Q: A phenylalanine projects from a helix of the target, a helix-turn-helix DNA binding domain protein, with tyrosines close by. A 63-residue minibinder is designed against this site.

The target sequence is: MANLNGENYVRMTPKLTHEQLEAIKSLREWKYTNLFYHMKHHGDWSQELKSLNSLSQDDILYVLVTGEYELEVDDYEAYLMGRVAHYKHVWNSFNDGGAKECMVAMDRALKRYRKFKTEEES

The starting binder is: MEEETIEKISSYLEILADVDLPEEEVEKVEKEIEKLMPKLSPSDRRIFARFVRHFIEFRKRKQ

In silico complex, binder last:
């Protein structure tokens, strides 16, 4: 490895979309032998695992082993996540049943937005 | 032959996934993996080496 300035050459935590994270979670149920044979053909992930094709082989292995990742979300997705977290906090802090209903509505909107983004690629 | 080697190394990796494994058992498993690595093709060896590296580095980070 080339000698860098020392601060930027260190291994970076992989950045994952929500879809990629869900795909890696499903891989955790696989026996390592089966995982290995699919890794030999990395680049040919299909169907529910198709989003893994944009990750490096090493990123997938790192997340599988360590569980360490950064969730990468677009601005609107981050906004919806923030609204869910806000209403969850209000509900838990003040026993506010209206806040619970808002939390559920925002979470539903977040799931629909994520599904829309996935289907837009078809 | 290589298929059997892959199955053995994969089994050892699943053992290494146990974060509570005593250090002496980890060293024993690492030595067994090292004995098997030369039996793999260079490309297969590279993939397994990345796997093993991540387990060892993650274990070193345990608090």
């Amino acid at each position: 490895m080339a000698n860098l300035n020392g601060e930027n050459y260190v291994r970076m935590t992989p950045k994952l979309t929500h879809e990629q994270l869900e795909a890696i979670k499903s891989l955790r149920e696989w026996k390592y032998t089966n995982l290995f044979y699919h890794m030999k053909h990395h680049g040919d992930w299909s169907q529910e695992l198709k989003s893994l094709n944009s990750l490096s082989q090493d990123d997938i292995l790192y997340v599988l082993v360590t569980g360490e990742y950064e969730l990468e979300v677009d601005d609107y997705e981050a906004y919806l996540m923030g609204r869910v977290a806000h209403y969850k906090h209000v509900w838990n802090s003040f026993n506010d049943g209206g806040a619970k209903e808002c939390m559920v509505a925002m979470d539903r909107a977040l799931k629909r937005y994520r599904k829309f983004k996935t289907e837009e690629e078809s | 032959m290589e298929e059997e080697t892959i199955e053995k190394i994969s089994s050892y990796l699943e053992i290494l996934a146990d974060v509570d494994l005593p250090e002496e058992e980890v060293e024993k498993v690492e030595k067994e993996i090292e004995k098997l690595m030369p039996k793999l093709s260079p490309s297969d060896r590279r993939i397994f080496a990345r796997f093993v590296r991540h387990f060892i580095e993650f274990r070193k980070r345990k608090q």

How do they meet?

A: Binder helices 1 and 3 lie against that residue, Phe36, and the target's Tyr32. Helix 3 continues across target Leu61 and Val65, with salt bridges around the patch. All structures and outcomes here are computed rather than measured, so read each binding effect as a prediction.

Q: Binder Glu3 grazes target Tyr37, and binder Phe58 rests on target Thr66. What is the net effect of E3M with F58S?

A: A net loss in predicted binding, so the starting design remains the current lead. The variant has no reliable placement on the target. Serine may be too small to replace the ring, but the two mutations cannot be separated.

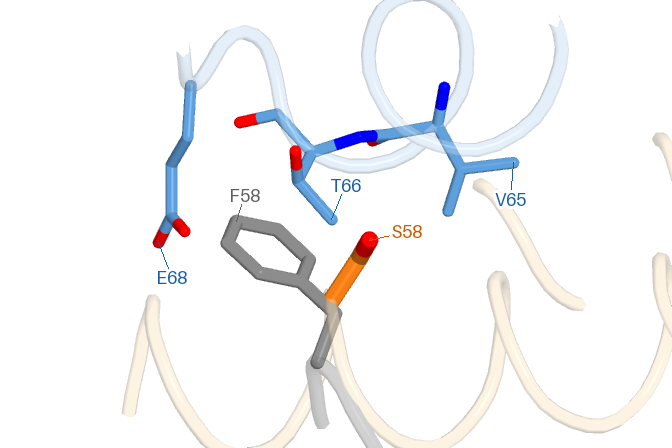
F58S overlaid on the earlier design's pose, with the old side chain gray, the new one orange, and target Val65, Thr66 and Glu68 blue. In every panel, a dashed line is a polar contact in that particular model; the text counts only contacts that most of the models share.

Q: Binder Glu7 brushes target Thr33, while binder Phe51 sits against target Leu35, Leu61 and Val65. What consequence do E7I and F51L have?

A: Predicted binding becomes weaker, and the bound arrangement is uncertain. Leucine may underfill that hydrophobic patch, though E7I could also contribute.

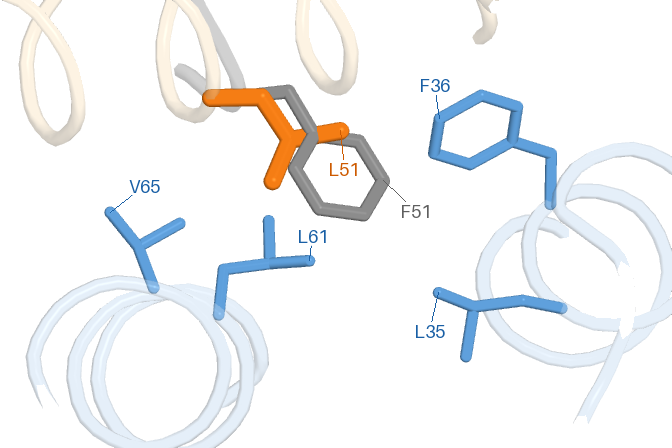
F51L beside target Leu35, Phe36, Leu61 and Val65.

Q: How would you describe the impact of F48K with F58I, replacing the rings that meet target Phe36 and Thr66?

A: Strongly negative, the predictions say. No dependable complex emerges. A charged lysine plausibly suits the target's aromatic surface poorly, but its share of the loss is unknown.

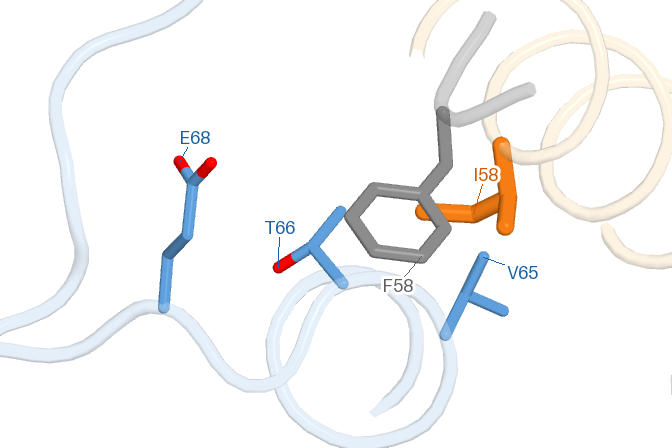
F58I near target Val65, Thr66 and Glu68.

Q: Val26, on binder helix 2, has no consistent contact with the target. Is the V26A variant a poorer binder than the current lead?

A: No, it is predicted to bind better, and V26A is carried forward. Alanine makes no lasting contact either. It favors helices more than valine does, so it may steady the binder's fold.

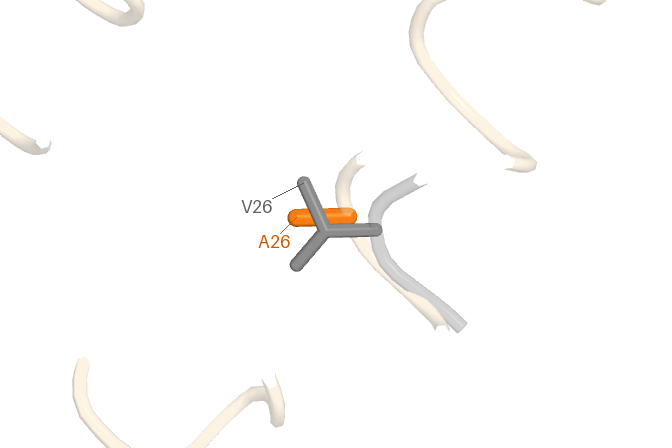
V26A, with no target residue close enough to draw.

Q: Binder Phe48 leans on target Phe36. Give me a call on F48H: keep, cut, or indifferent?

A: Cut; modelled binding worsens sharply. Histidine still meets target Phe36, and touches and hydrogen-bonds to target Tyr32. However, binder Glu14 loses its hold on that tyrosine, and binder Ser10 its packing on target Thr33. The position seems to need a nonpolar ring more than a hydrogen bond.

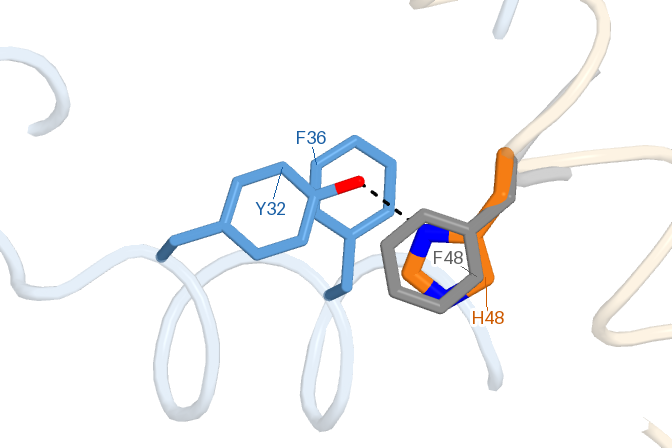
F48H with target Tyr32 and Phe36.

Q: Binder Glu14 lies against target Tyr32 and hydrogen-bonds to its backbone. What does E14P do on balance?

A: It brings a computed loss in binding. Proline keeps the packing but not the hydrogen bond, and new binder contacts with target Tyr9 do not compensate. Lacking a backbone NH, proline may distort binder helix 1.

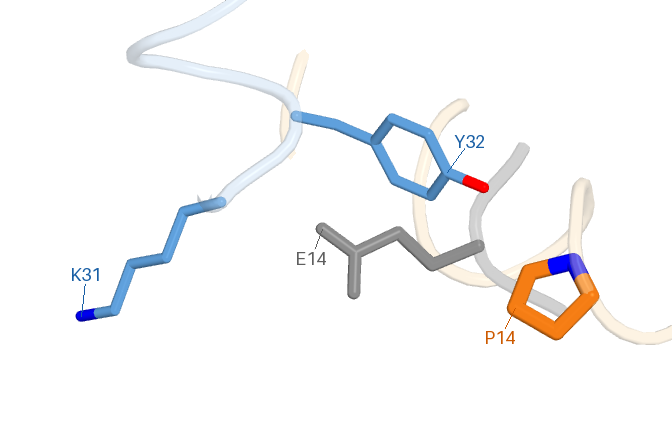
E14P next to target Lys31 and Tyr32.

Q: Binder Phe55 spans target Tyr32 and Val65. What follows from F55E?

A: Binding is expected to become much weaker. Glutamate touches and hydrogen-bonds to the tyrosine but leaves the valine, and binder His54 loses its hydrogen bond to target Asp58. Placing a charge in this greasy spot is probably costly.

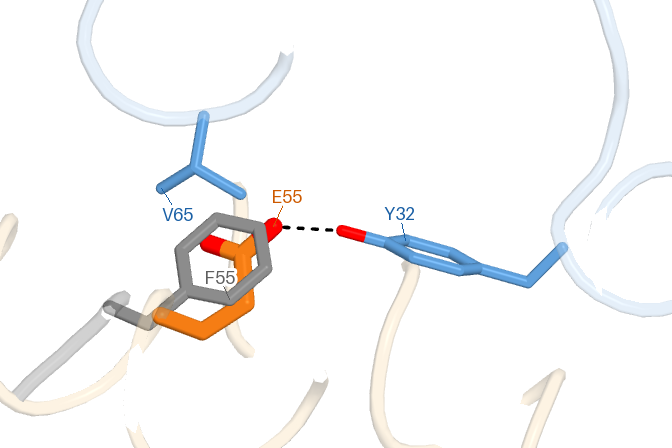
F55E with target Tyr32 and Val65.

Q: Glu30, on binder helix 2, has no regular partner on the target. How would you rate E30L?

A: Positive for predicted binding, so it joins V26A in the current lead. Leucine also stays off the target, leaving the gain unexplained by contacts. Better packing between the binder's own helices is one possibility.

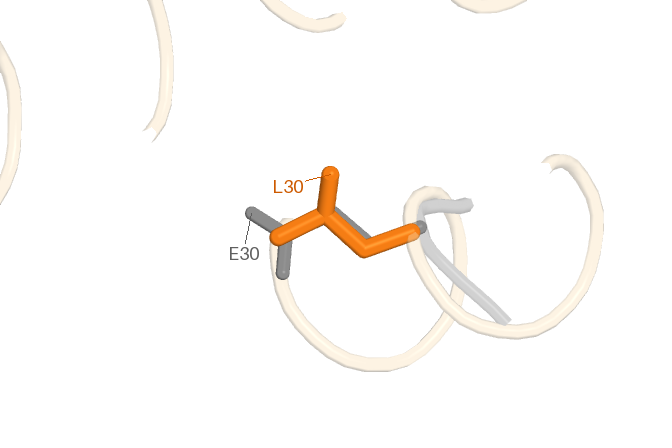
E30L, with no target residue within drawing range.

Q: Binder Glu34 and Pro38 also sit on helix 2, off the interface. Does E34Q with P38A make a poorer binder?

A: Yes, a poorer one as modelled. Neither new residue engages the target, yet binder Ile6 shifts from target Phe36 and Tyr37 to Thr33. The pair may change how the helices sit together.

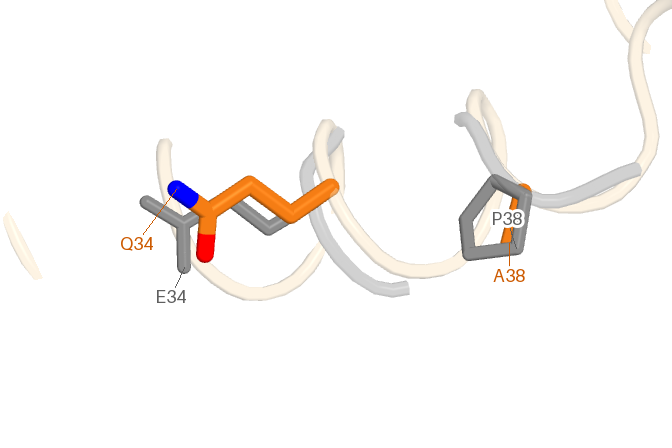
E34Q and P38A, with no target residue near enough to show.

Q: Binder Ile6 nestles against target Phe36 and Tyr37. Is I6M one to keep or cut?

A: Cut; predicted binding falls steeply. Methionine only skims target Thr33 and Phe36, and binder Glu14 loses its hydrogen bond to the target backbone. Compact, branched isoleucine probably seats helix 1 better than a flexible chain does.

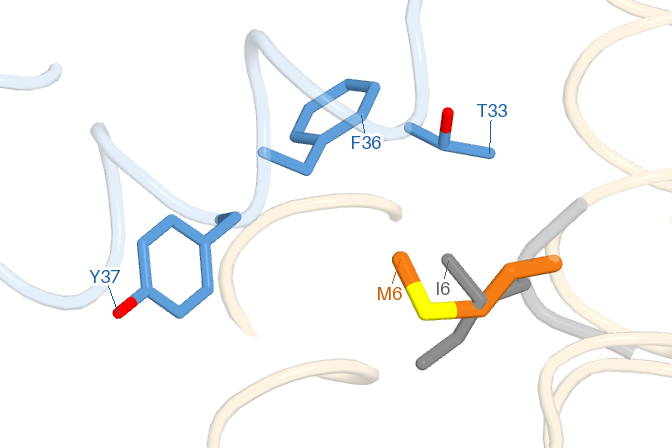
I6M near target Thr33, Phe36 and Tyr37.

Q: Arg46 is on binder helix 3 but has no persistent target contact. What is the net effect of R46K?

A: Essentially none is predicted, and the current lead keeps arginine. Lysine preserves the charge and likewise finds no partner, which probably accounts for the tie.

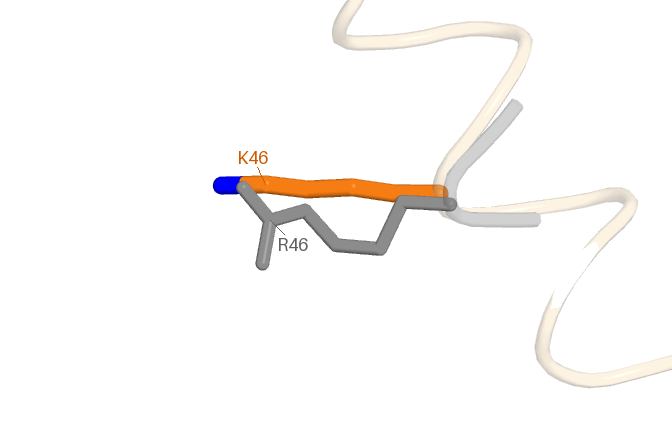
R46K, with no target residue close enough to appear.

Q: Binder Phe51 now touches target Tyr32, Leu35, Leu61 and Val65, and binder Phe58 touches target Val65 and Thr66. What consequence do F51Q and F58E have?

A: Computed binding becomes far weaker, and the variant cannot be placed with confidence. Both rings give way to polar side chains, which likely suit this largely nonpolar surface badly, though neither mutation is isolated.

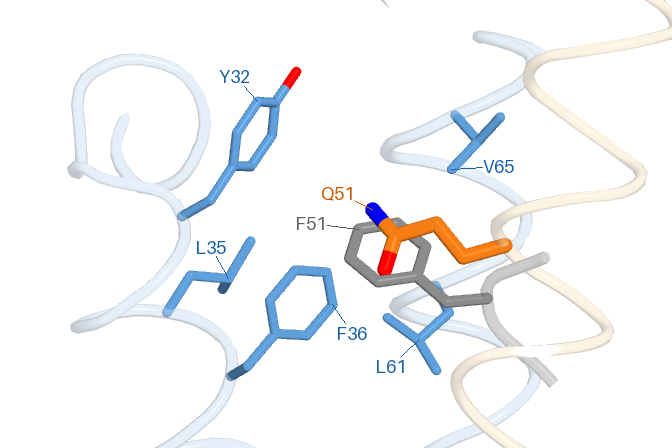
F51Q among target Tyr32, Leu35, Phe36, Leu61 and Val65.

Q: Binder Leu13 presses on target Tyr32. What is the impact of L13A together with F58E, again replacing the ring over target Val65 and Thr66?

A: Heavily negative, by prediction, with no trustworthy bound structure. Lost hydrophobic cover is a reasonable guess. Every variant replacing binder Phe58 so far fares worse, but each carries a second mutation.

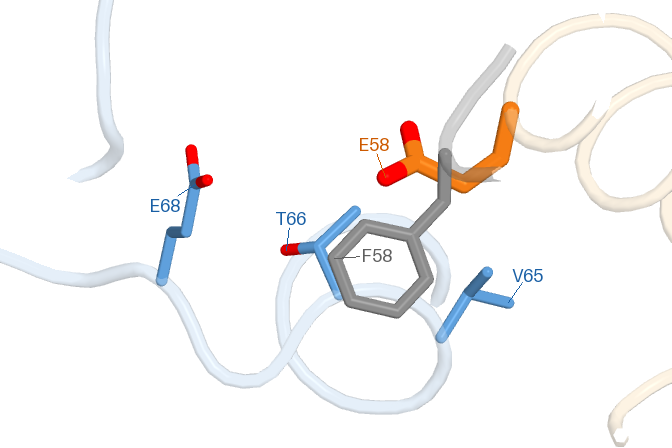
F58E beside target Val65, Thr66 and Glu68.

Q: Binder Arg50 hydrogen-bonds to target Gln57. Binder His54 does so to target Asp58, while touching Leu61, Tyr62 and Val65 there. Is the variant with R50Q and H54Y a poorer binder?

A: Yes, it is expected to be poorer. Tyrosine retains histidine's partners and adds target Arg11, while glutamine only grazes target Asp58 and Leu61. Losing a positive charge near that aspartate may matter, as may the bulkier ring.

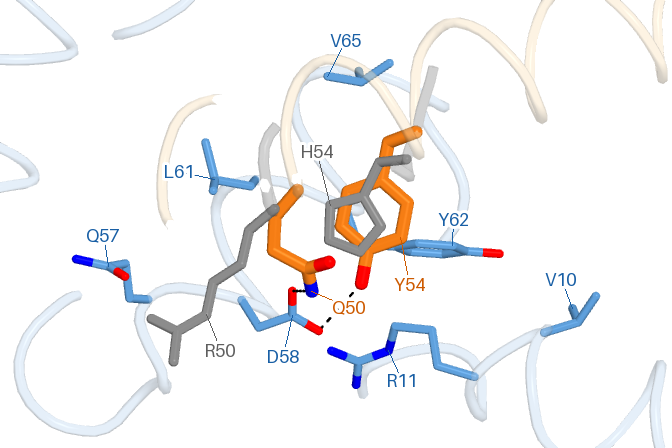
H54Y and R50Q with target residues including Arg11, Gln57, Asp58, Leu61 and Tyr62.

Q: Binder Asp44 touches target Phe36 and forms a salt bridge with target Lys40, and binder Phe55 meets target Tyr32 and Val65. What is your call on D44F with F55I?

A: Keep; predicted binding improves, and both enter the current lead. The new phenylalanine lies against target Tyr37 and Lys40, and isoleucine holds target Val65. Binder Leu13 and Phe51 gain contact with target Phe36, although binder Ile6 leaves it and Phe51 leaves target Leu35. Added nonpolar packing may outweigh the salt bridge, but the credit belongs to the pair.

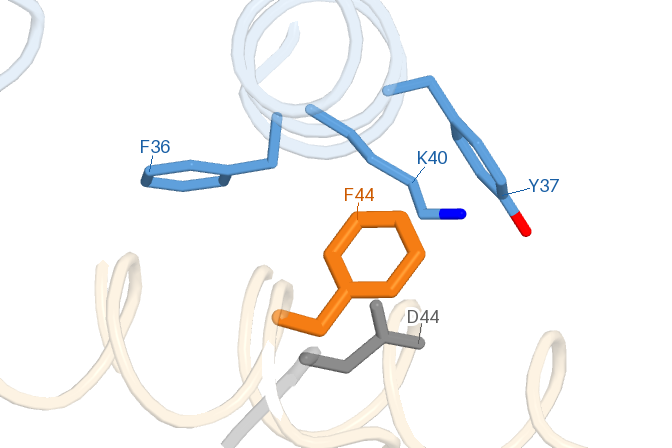
D44F with target Phe36, Tyr37 and Lys40.

Q: Binder Glu14 still touches target Tyr32 and bonds to its backbone. What is the net result of E14S?

A: No appreciable change in modelled binding, so glutamate stays. Serine hardly reaches the tyrosine and lacks the hydrogen bond. That suggests the bond is dispensable, and that the loss with E14P owes more to proline itself.

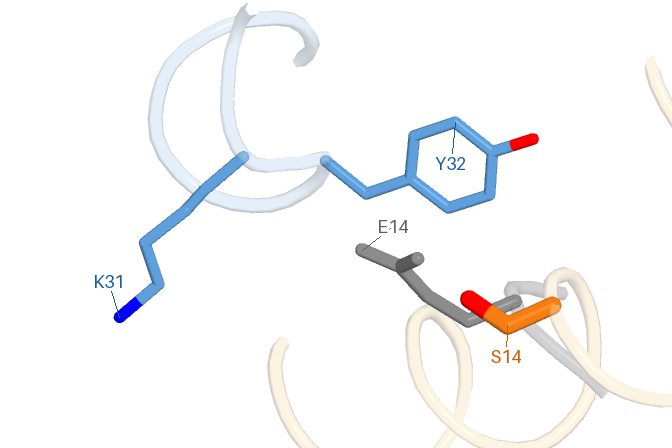
E14S beside target Lys31 and Tyr32.

Q: Binder Ile47 tucks among target Phe36, Met39, Lys40, Gln57 and Leu61. What does I47Q do to binding?

A: It becomes much weaker in the prediction. Of those partners, glutamine keeps only Phe36 and Met39. A polar amide probably fills this space between target helices less well than a branched hydrocarbon.

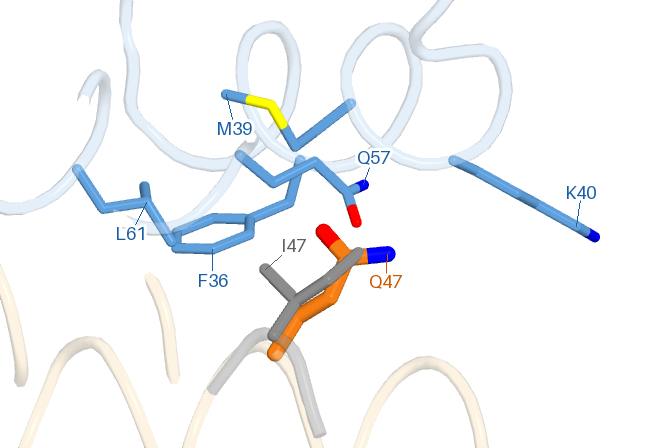
I47Q among target Phe36, Met39, Lys40, Gln57 and Leu61.

Q: Which design comes out best overall?

A: The one carrying V26A, E30L, D44F and F55I. It is predicted to bind far better than the start, with a confidently modelled interface.

Its sequence is: MEEETIEKISSYLEILADVDLPEEEAEKVLKEIEKLMPKLSPSFRRIFARFVRHIIEFRKRKQ

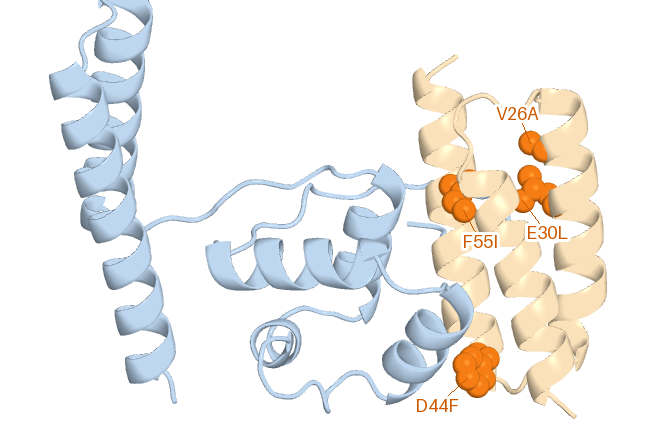
The whole final complex, with the target pale blue, the binder pale orange, and side chains that differ from the start as orange spheres.

Q: What does this target want from a binder?

A: The predictions favor a hydrophobic face over target Tyr32, Phe36, Tyr37, Leu61 and Val65. On the binder, single mutations argue for branched isoleucines at 6 and 47, a nonpolar ring at 48, and a hydrophobic residue at 55, where isoleucine serves alongside Phe44. Binder Leu13, Phe51 and Phe58 also look worth keeping, as do Arg50 and His54 facing target Asp58, though that evidence comes from paired mutations. Away from the interface, the predictions favor Ala26 and Leu30 on binder helix 2, but not E34Q with P38A.

They disfavor proline at binder position 14, methionine at 6, and polar or charged side chains within the hydrophobic face, even those that gain a hydrogen bond to target Tyr32.